# Design review: a minibinder against MnmD

The target was MnmD from Bacteroidales, a tRNA (5-methylaminomethyl-2-thiouridine)(34)-methyltransferase. The sequence used may represent a single domain.

Target sequence: MTKLISAITSDGSSTIYSELHGAYYHSLNGALTESKHIFVEAGYKEAIRVRGDVSILEVGFGTGLNAALTAAEASYSGIKISYMAIEKYPVTDEVIKTLNYGEMLGTEAATLWGKIIRAPWSCEVQISSLFSITKICTDFILWPAPQNRYNLIYFDAFAPDDQPEMWTQPQFLKLFNSLLEGGILVTFSSKGSVKEALRQSGFTVHRIPGPPGKRHILRACKSAT

Starting binder, 89 residues: STRTLEVFGKSFEMSERAYEDMAELLALFRMEKEELVKEVGGDEEKKEELKEFYEKHEREYYVDDAGPELGEKIFEASLEQMEEEVLNQ

Backbone model:
Amino acid sequence: MTKLISAITSDGSSTIYSELHGAYYHSLNGALTESKHIFVEAGYKEAIRVRGDVSILEVGFGTGLNAALTAAEASYSGIKISYMAIEKYPVTDEVIKTLNYGEMLGTEAATLWGKIIRAPWSCEVQISSLFSITKICTDFILWPAPQNRYNLIYFDAFAPDDQPEMWTQPQFLKLFNSLLEGGILVTFSSKGSVKEALRQSGFTVHRIPGPPGKRHILRACKSAT
Amino acid sequence: STRTLEVFGKSFEMSERAYEDMAELLALFRMEKEELVKEVGGDEEKKEELKEFYEKHEREYYVDDAGPELGEKIFEASLEQMEEEVLNQ
Repeated sequence: MTKLISAITSDGSSTIYSELHGAYYHSLNGALTESKHIFVEAGYKEAIRVRGDVSILEVGFGTGLNAALTAAEASYSGIKISYMAIEKYPVTDEVIKTLNYGEMLGTEAATLWGKIIRAPWSCEVQISSLFSITKICTDFILWPAPQNRYNLIYFDAFAPDDQPEMWTQPQFLKLFNSLLEGGILVTFSSKGSVKEALRQSGFTVHRIPGPPGKRHILRACKSAT
Repeated sequence: STRTLEVFGKSFEMSERAYEDMAELLALFRMEKEELVKEVGGDEEKKEELKEFYEKHEREYYVDDAGPELGEKIFEASLEQMEEEVLNQ
């Protein structure tokens, strides 16, 4: 039986510890701060600089924090978002109730988070006029990602030392092929082995500034041919 | 083919891929340098904390990208540069 234990991070937001993976779902240096920096700022805002409507794949839905923050950005930016999220071990309602995101996210993002968490799995749900989500409970390793579908990937698996099977060239090749030309992938790990596996899959890879407590993160790009 | 990277007056030859990675790390330092100088502001305790953080966390990127022998040498040159341009300001 996998035991999930809540904890408070440095910015006051909560996260969850997974005994199965021996790791936290979010950084203890600030779950909200990390999600905003890595996924919203370095990912979403970069992706929309050159296009309108955006199709996003999240590998590791987790607590739904990244999805909620991104949905809130859609309202601000006016950009339509189609969001696909993959999760092998969905967080239970009991554990969700221990998270303080309803209090930490501000009214709009907290409302969107509640709708995202309650949305049924395996179907597309319109969360707002500009944001839809499909949550899929599956093992990403076995999931046959669609080809040429996404503008942006949030790669938010557990860290390479905790979940090494997710951070391999075959998995990144699958993600490369699922991106449209000009699409990008963002992730929190900047290890050289991760950078190399991404490059071997066809990505052009950049280290960029990280949030507090991390020196760098990675942004990987699928170049136009 | 190979490229030559210059760090703080020292020259290092490496593969094109390693050169791009090392140049990226040095460009990130240049972007952050002015802010780092302001942050330490002549405070000896903050200077020591920054040096310790740099040695503990930054070394790994050089070793990962250029290998343990060459990466260490380049890191040592980059540390000398950080000491001169940030800590000794």

The target site comprised Gly192, Lys195 and Arg199 in helical structure, His206 and Arg207 on a strand, and the loop residues Ser190, Lys191, Pro209, Gly210 and Pro212 through His216. The starting binder had no reliable placement on the target. All structures and outcomes here were computed, and none was checked by experiment. Each candidate was built from and compared with the parent sequence, meaning the best design up to that point.

## 1. E24R and E32R

The calculation disfavored E24R with E32R. Both swaps turned negative charges on binder helix 1 positive. Neither this candidate nor the parent sequence had a dependable pose, so contacts could not explain the difference.

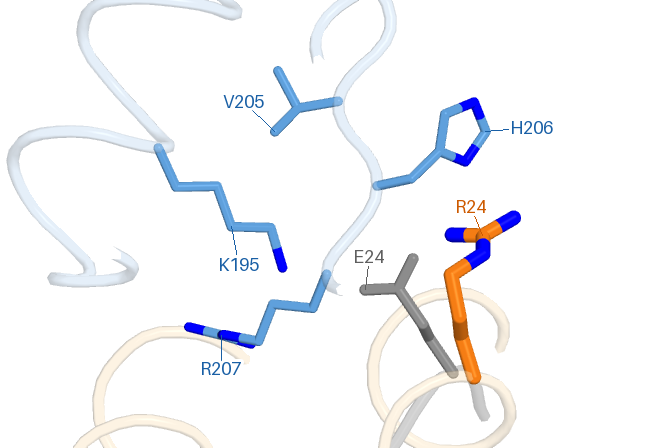
E24R near target Lys195, His206 and Arg207, with the old side chain gray, the new one orange and target residues blue. Only one of the repeated predictions is pictured each time, with dashes for its possible hydrogen bonds; some don't hold up in repeat predictions, and the text doesn't count them.

## 2. L28F, E58Q and D64N

With L28F, E58Q and D64N, the binder was less likely to bind, by the model. Helix 1 gained an aromatic ring, and two acids on helix 2 became neutral amides. Placement remained uncertain, leaving no structural explanation.

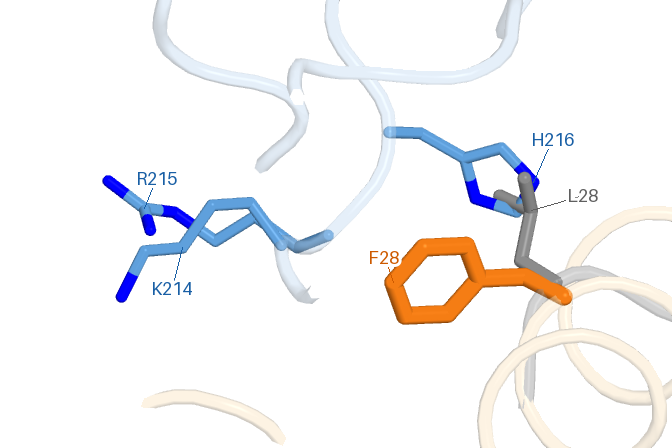
L28F near target Lys214, Arg215 and His216, with the old binder laid onto the new pose.

## 3. S1M and E58Y

The modelled interface improved greatly with S1M and E58Y. The binder now took a defined position, in which Tyr58 on helix 2 rested against target His216 and hydrogen-bonded to it. Met1, in the binder's terminal loop, made no lasting contact. Tyrosine offers a histidine both a flat ring and a hydroxyl partner, making it the likelier contributor, although the swaps were not separated. Both were carried forward.

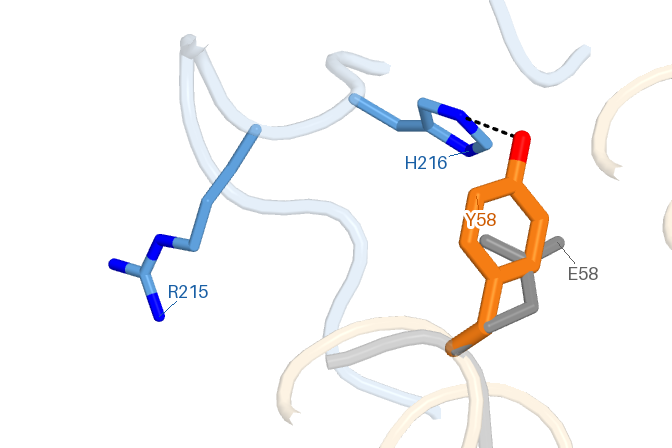
E58Y beside target Arg215 and His216.

## 4. K33T, P68E and S78A

The candidate carrying K33T, P68E and S78A was favored by the calculation. Position 33 on helix 1 and positions 68 and 78 on helix 3 made no consistent target contact before or after. Elsewhere, binder Glu32 gained packing against target Pro209. An indirect effect on the helices was plausible, but the contacts did not identify a responsible swap. All three entered the parent sequence.

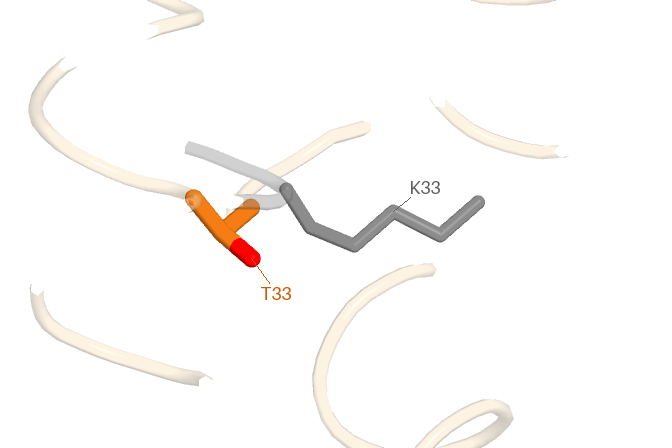
K33T, with no target residue near enough to be drawn.

## 5. R17I, E60D and Y61F

R17I, E60D and Y61F together made binding far less likely, by the model. In the parent sequence, Arg17 on helix 1 formed a salt bridge with target Glu196 and lay against Arg199 despite their like charges. On helix 2, Glu60 paired with target Arg215, while Tyr61 packed against target Arg207 and His216 and hydrogen-bonded to the latter's backbone. The swaps removed a charge, shortened an acid and deleted a hydroxyl, and no reliable pose survived. Any of the three could have contributed.

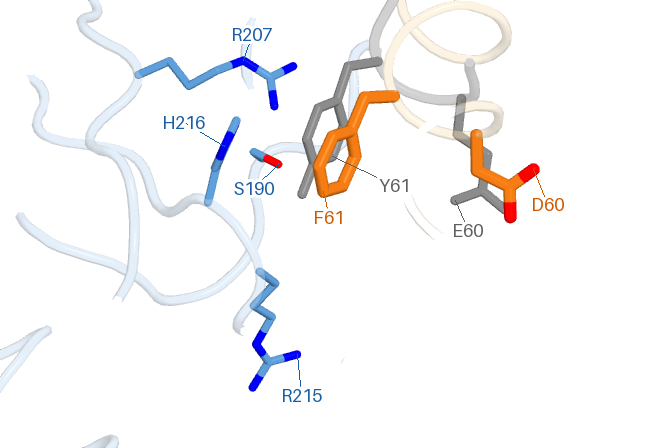
Y61F and E60D with target Ser190, Arg207, Arg215 and His216.

## 6. E34R, Y58F and A77V

The modelled interface deteriorated sharply with E34R, Y58F and A77V. Binder positions 34 and 77 had no steady hold on the target in either form. Phe58 kept the ring but lost tyrosine's hydrogen bond, and only grazed target Lys214, Arg215 and His216. Binder Leu25 also left target Arg207, though Glu24 and Glu32 gained contacts with target His206 and His216, respectively. The result suggested that the hydroxyl helped seat the ring.

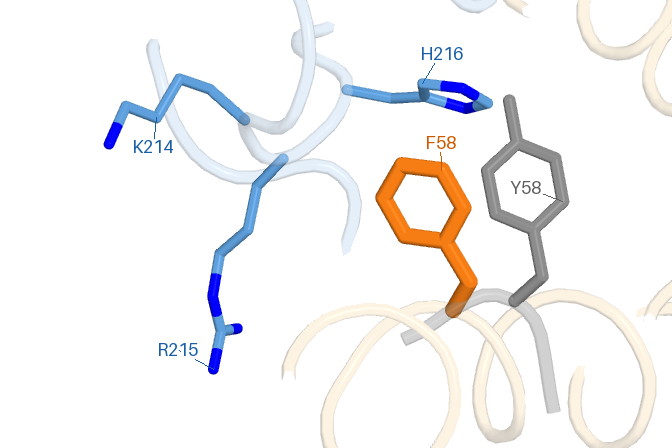
Y58F beside target Lys214, Arg215 and His216.

## 7. F53D and H57D

Two helix 2 swaps, F53D and H57D, were strongly disfavored. Binder Phe53 had covered target Gly213 and Lys214, whereas Asp53 merely brushed Arg215. Binder Asp57 kept histidine's packing against that arginine and replaced its hydrogen bond with a salt bridge. Other contacts appeared, but binder Glu32 and Tyr61 both lost their hydrogen bonds to target His216. Added charge pairing apparently could not make up for a poorer fit along the loop.

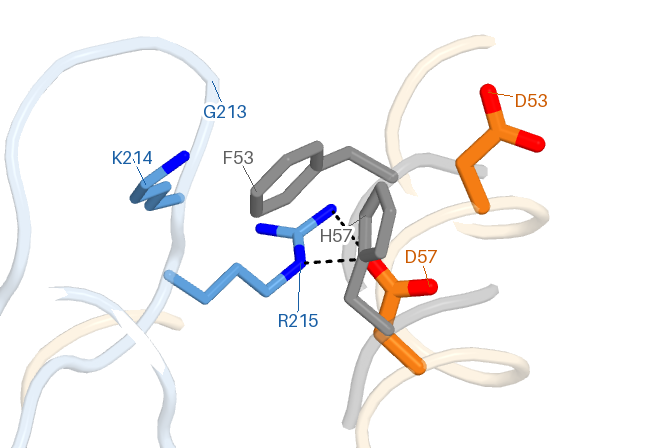
F53D and H57D with target Gly213, Lys214 and Arg215.

## 8. R17Q and Y58L

By the model, the candidate with R17Q and Y58L was much less likely to bind. Binder Gln17 still lay against target Arg199 but lacked the salt bridge to Glu196. Leu58, with neither ring nor hydroxyl, made no persistent contact. The pose shifted, and binder Phe53 and His57 lost packing against target Lys214 and Arg215, respectively. Hydrophobicity alone seemed insufficient at position 58, though R17Q may have shared the cost.

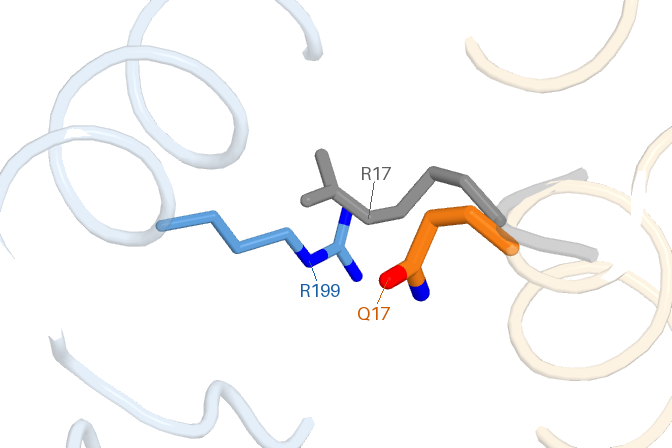
R17Q beside target Arg199, with the old binder laid onto the new pose.

## 9. G9S and Y58E

The calculation heavily disfavored G9S with Y58E. Binder loop position 9 made no regular target contact either way. The restored Glu58 formed a salt bridge with target Arg215 in place of tyrosine's contacts with His216. The binder moved, and its Glu24 and Glu32 gained salt bridges too, but Glu32 let go of target Pro209 and His216, and Phe53 of target Gly213. Matching the site's positive charge again appeared to be a poor substitute for fitting around His216.

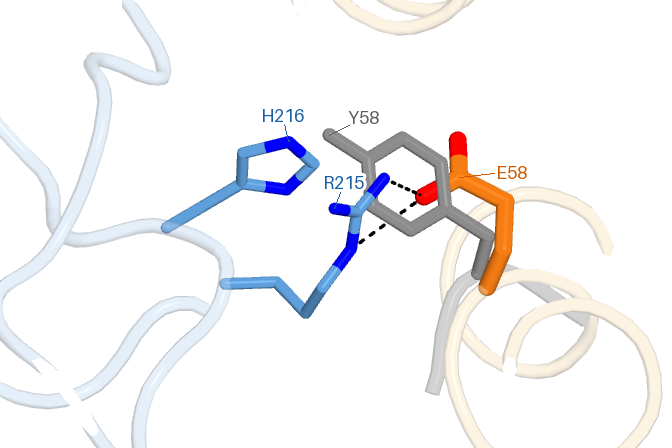
Y58E with target Arg215 and His216.

## 10. R17S and L28P

After R17S and L28P, the modelled interface deteriorated severely. Binder Leu28 on helix 1 had nestled against target Arg207, Pro209 and His216, but the candidate could not be placed with confidence. Proline lacks the backbone NH needed for helical hydrogen bonding, so it may have distorted the helix as well as removing leucine's bulk. Ser17 also gave up the charge that had paired with target Glu196.

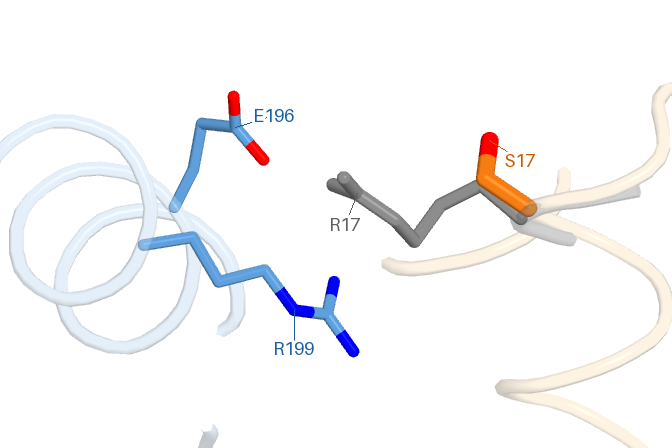
R17S near target Glu196 and Arg199, with the candidate laid onto the earlier design's pose.

## 11. E24R, L28A and D65I

Predicted binding became far less likely with E24R, L28A and D65I. Binder Glu24 had packed against target Arg207 and hydrogen-bonded to its backbone, while Asp65 on helix 2 formed salt bridges with target Lys195 and Arg207. The candidate had no settled pose. Reversing one acid and removing another probably suited this basic patch poorly, and alanine offered less packing surface than Leu28.

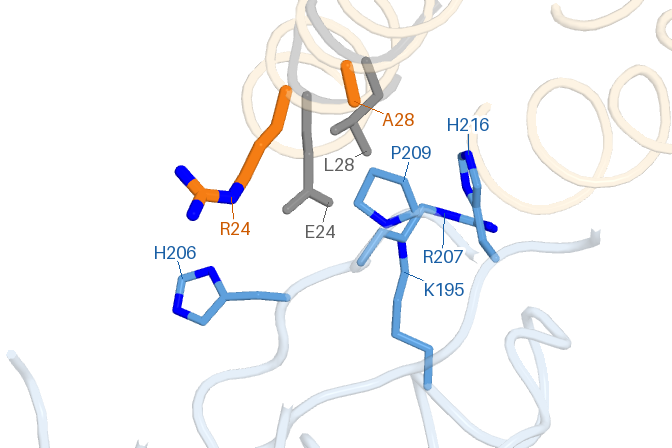
E24R and L28A near target Lys195, Arg207, Pro209 and His216, with the candidate laid onto the earlier design's pose.

## 12. F53I, V63I and E80K

F53I, V63I and E80K improved the modelled interface. Binder Ile53 retained phenylalanine's contact with target Gly213 but not with Lys214. Binder His57 now reached that lysine, and Tyr54 gained packing and a hydrogen bond to the backbone of target Gly213. A smaller, still hydrophobic residue at position 53 may have let its neighbors settle against the loop. Binder positions 63 and 80 had no stable target contacts, though indirect contributions remained possible. All three swaps were kept.

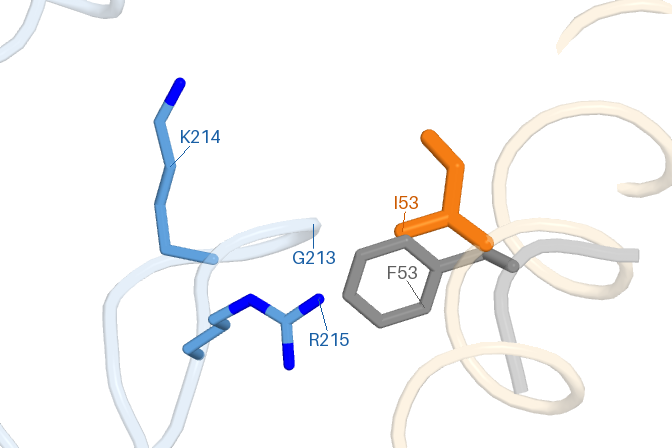
F53I beside target Gly213, Lys214 and Arg215.

## 13. E32I and D64Y

The pairing of E32I and D64Y was strongly disfavored by the calculation. In the parent sequence, Glu32 lay against target Pro209 and hydrogen-bonded to His216, while binder Asp64 touched target Lys191 and hydrogen-bonded to the Gly192 backbone. Isoleucine has no side-chain hydrogen-bonding group, and tyrosine is much bulkier than aspartate. Either change might explain why no dependable pose emerged.

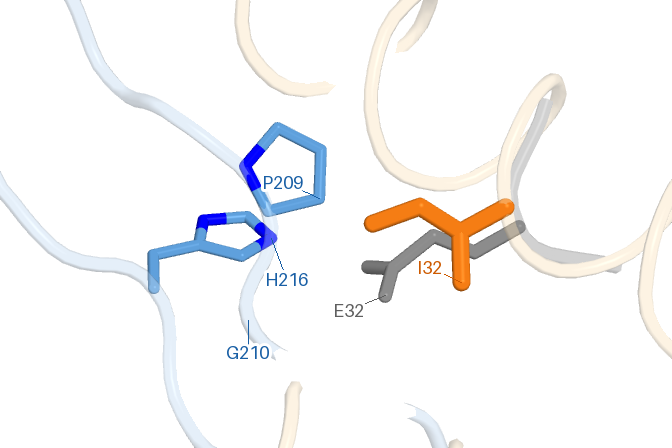
E32I near target Pro209, Gly210 and His216, with the candidate laid onto the earlier design's pose.

## 14. E24R, E39Q and Y61L

The model rated a candidate with E24R, E39Q and Y61L much less likely to bind. Its placement became uncertain. Binder Glu39 had only skimmed target Pro212, whereas Glu24 and Tyr61 had each packed against target Arg207 and hydrogen-bonded to the target backbone, making their loss the likelier cause. All three candidates containing E24R were disfavored, consistent with charge repulsion, although that swap never appeared alone.

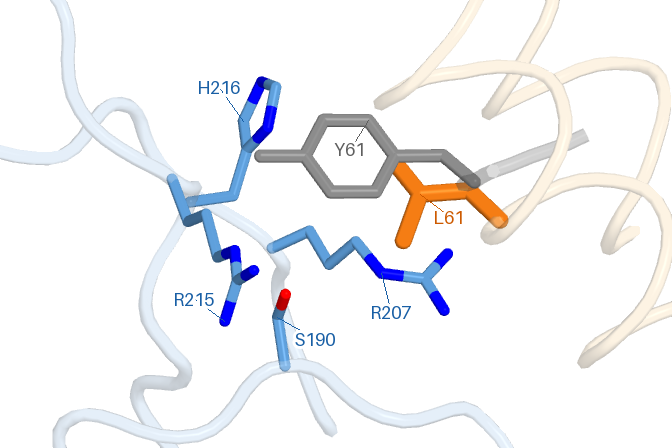
Y61L with target Ser190, Arg207, Arg215 and His216.

## 15. R17W and H57Q

A large deterioration of the modelled interface followed R17W and H57Q. Binder Arg17, by now without its salt bridge, had lain against target Arg199. Tryptophan removed that like-charge pairing and spread across target Glu196, Arg199 and Gln200. However, binder Gln57 scarcely reached target Gly213, where histidine had packed against Lys214 and Arg215. Binder Asp21 and Asp64 gained contacts, but Glu24 lost its hydrogen bond, and Leu28 and Met31 lifted off target Pro209. Losses along the target's strand and loop seemed to outweigh the gains.

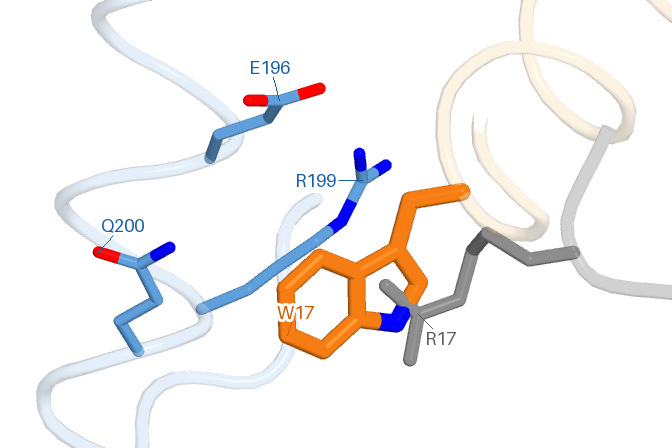
R17W with target Glu196, Arg199 and Gln200.

## 16. H57A, E60W and D64W

H57A, E60W and D64W were heavily disfavored. These helix 2 positions had engaged target Lys214, Arg215, Lys191 and Gly192, and the candidate had no trustworthy pose. Trimming the histidine and replacing two acids with large rings probably spoiled both shape and charge matching.

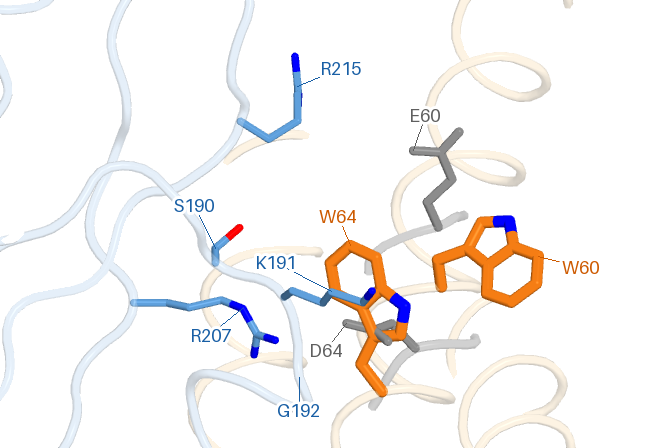
D64W and E60W with target Lys191, Gly192, Arg207 and Arg215.

## The resulting design and what the target wants

Candidate 12 was the best overall and far more likely to bind than the start, by the model, with a confidently predicted interface. It carried S1M, K33T, F53I, E58Y, V63I, P68E, S78A and E80K.

Final sequence: MTRTLEVFGKSFEMSERAYEDMAELLALFRMETEELVKEVGGDEEKKEELKEIYEKHYREYYIDDAGEELGEKIFEAALKQMEEEVLNQ

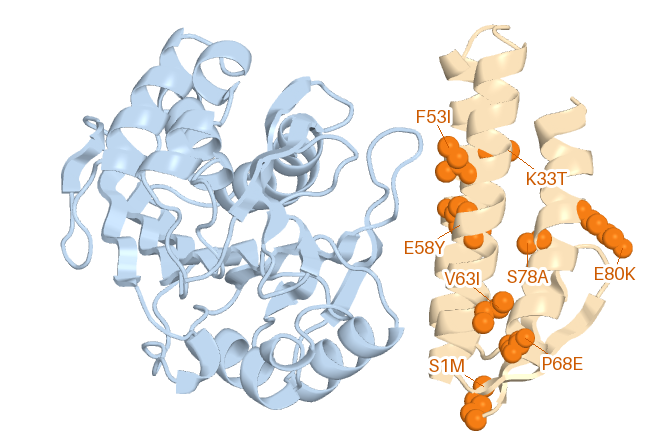
The whole final complex, with the target pale blue, the binder pale orange and side chains that differ from the start as orange spheres.

The predictions favored two binder helices fitted around target Arg207, Pro209 and His216. The clearest preference was for tyrosine at binder position 58, supplying both packing and a hydrogen bond to target His216. Binder Tyr61 and Glu32 also hydrogen-bonded to that residue, while Leu25, Leu28 and Met31 provided nonpolar packing nearby. Along target Gly213 to Arg215, the favored binder had a hydrophobic Ile53, a hydrogen-bonding Tyr54 and the ring of His57.

Around this core, the favored design kept acids: binder Asp21, Glu60 and Asp65 for salt bridges, and Glu24 and Asp64 for hydrogen bonds to the target backbone. Because swaps always came in groups, each single-position preference remained an inference. With that limit, the predictions argued against arginine at binder position 24, proline or alanine at 28, bulky aromatics at 60 and 64, replacing His57 or Tyr61, and trading Tyr58 or loop packing for extra salt bridges.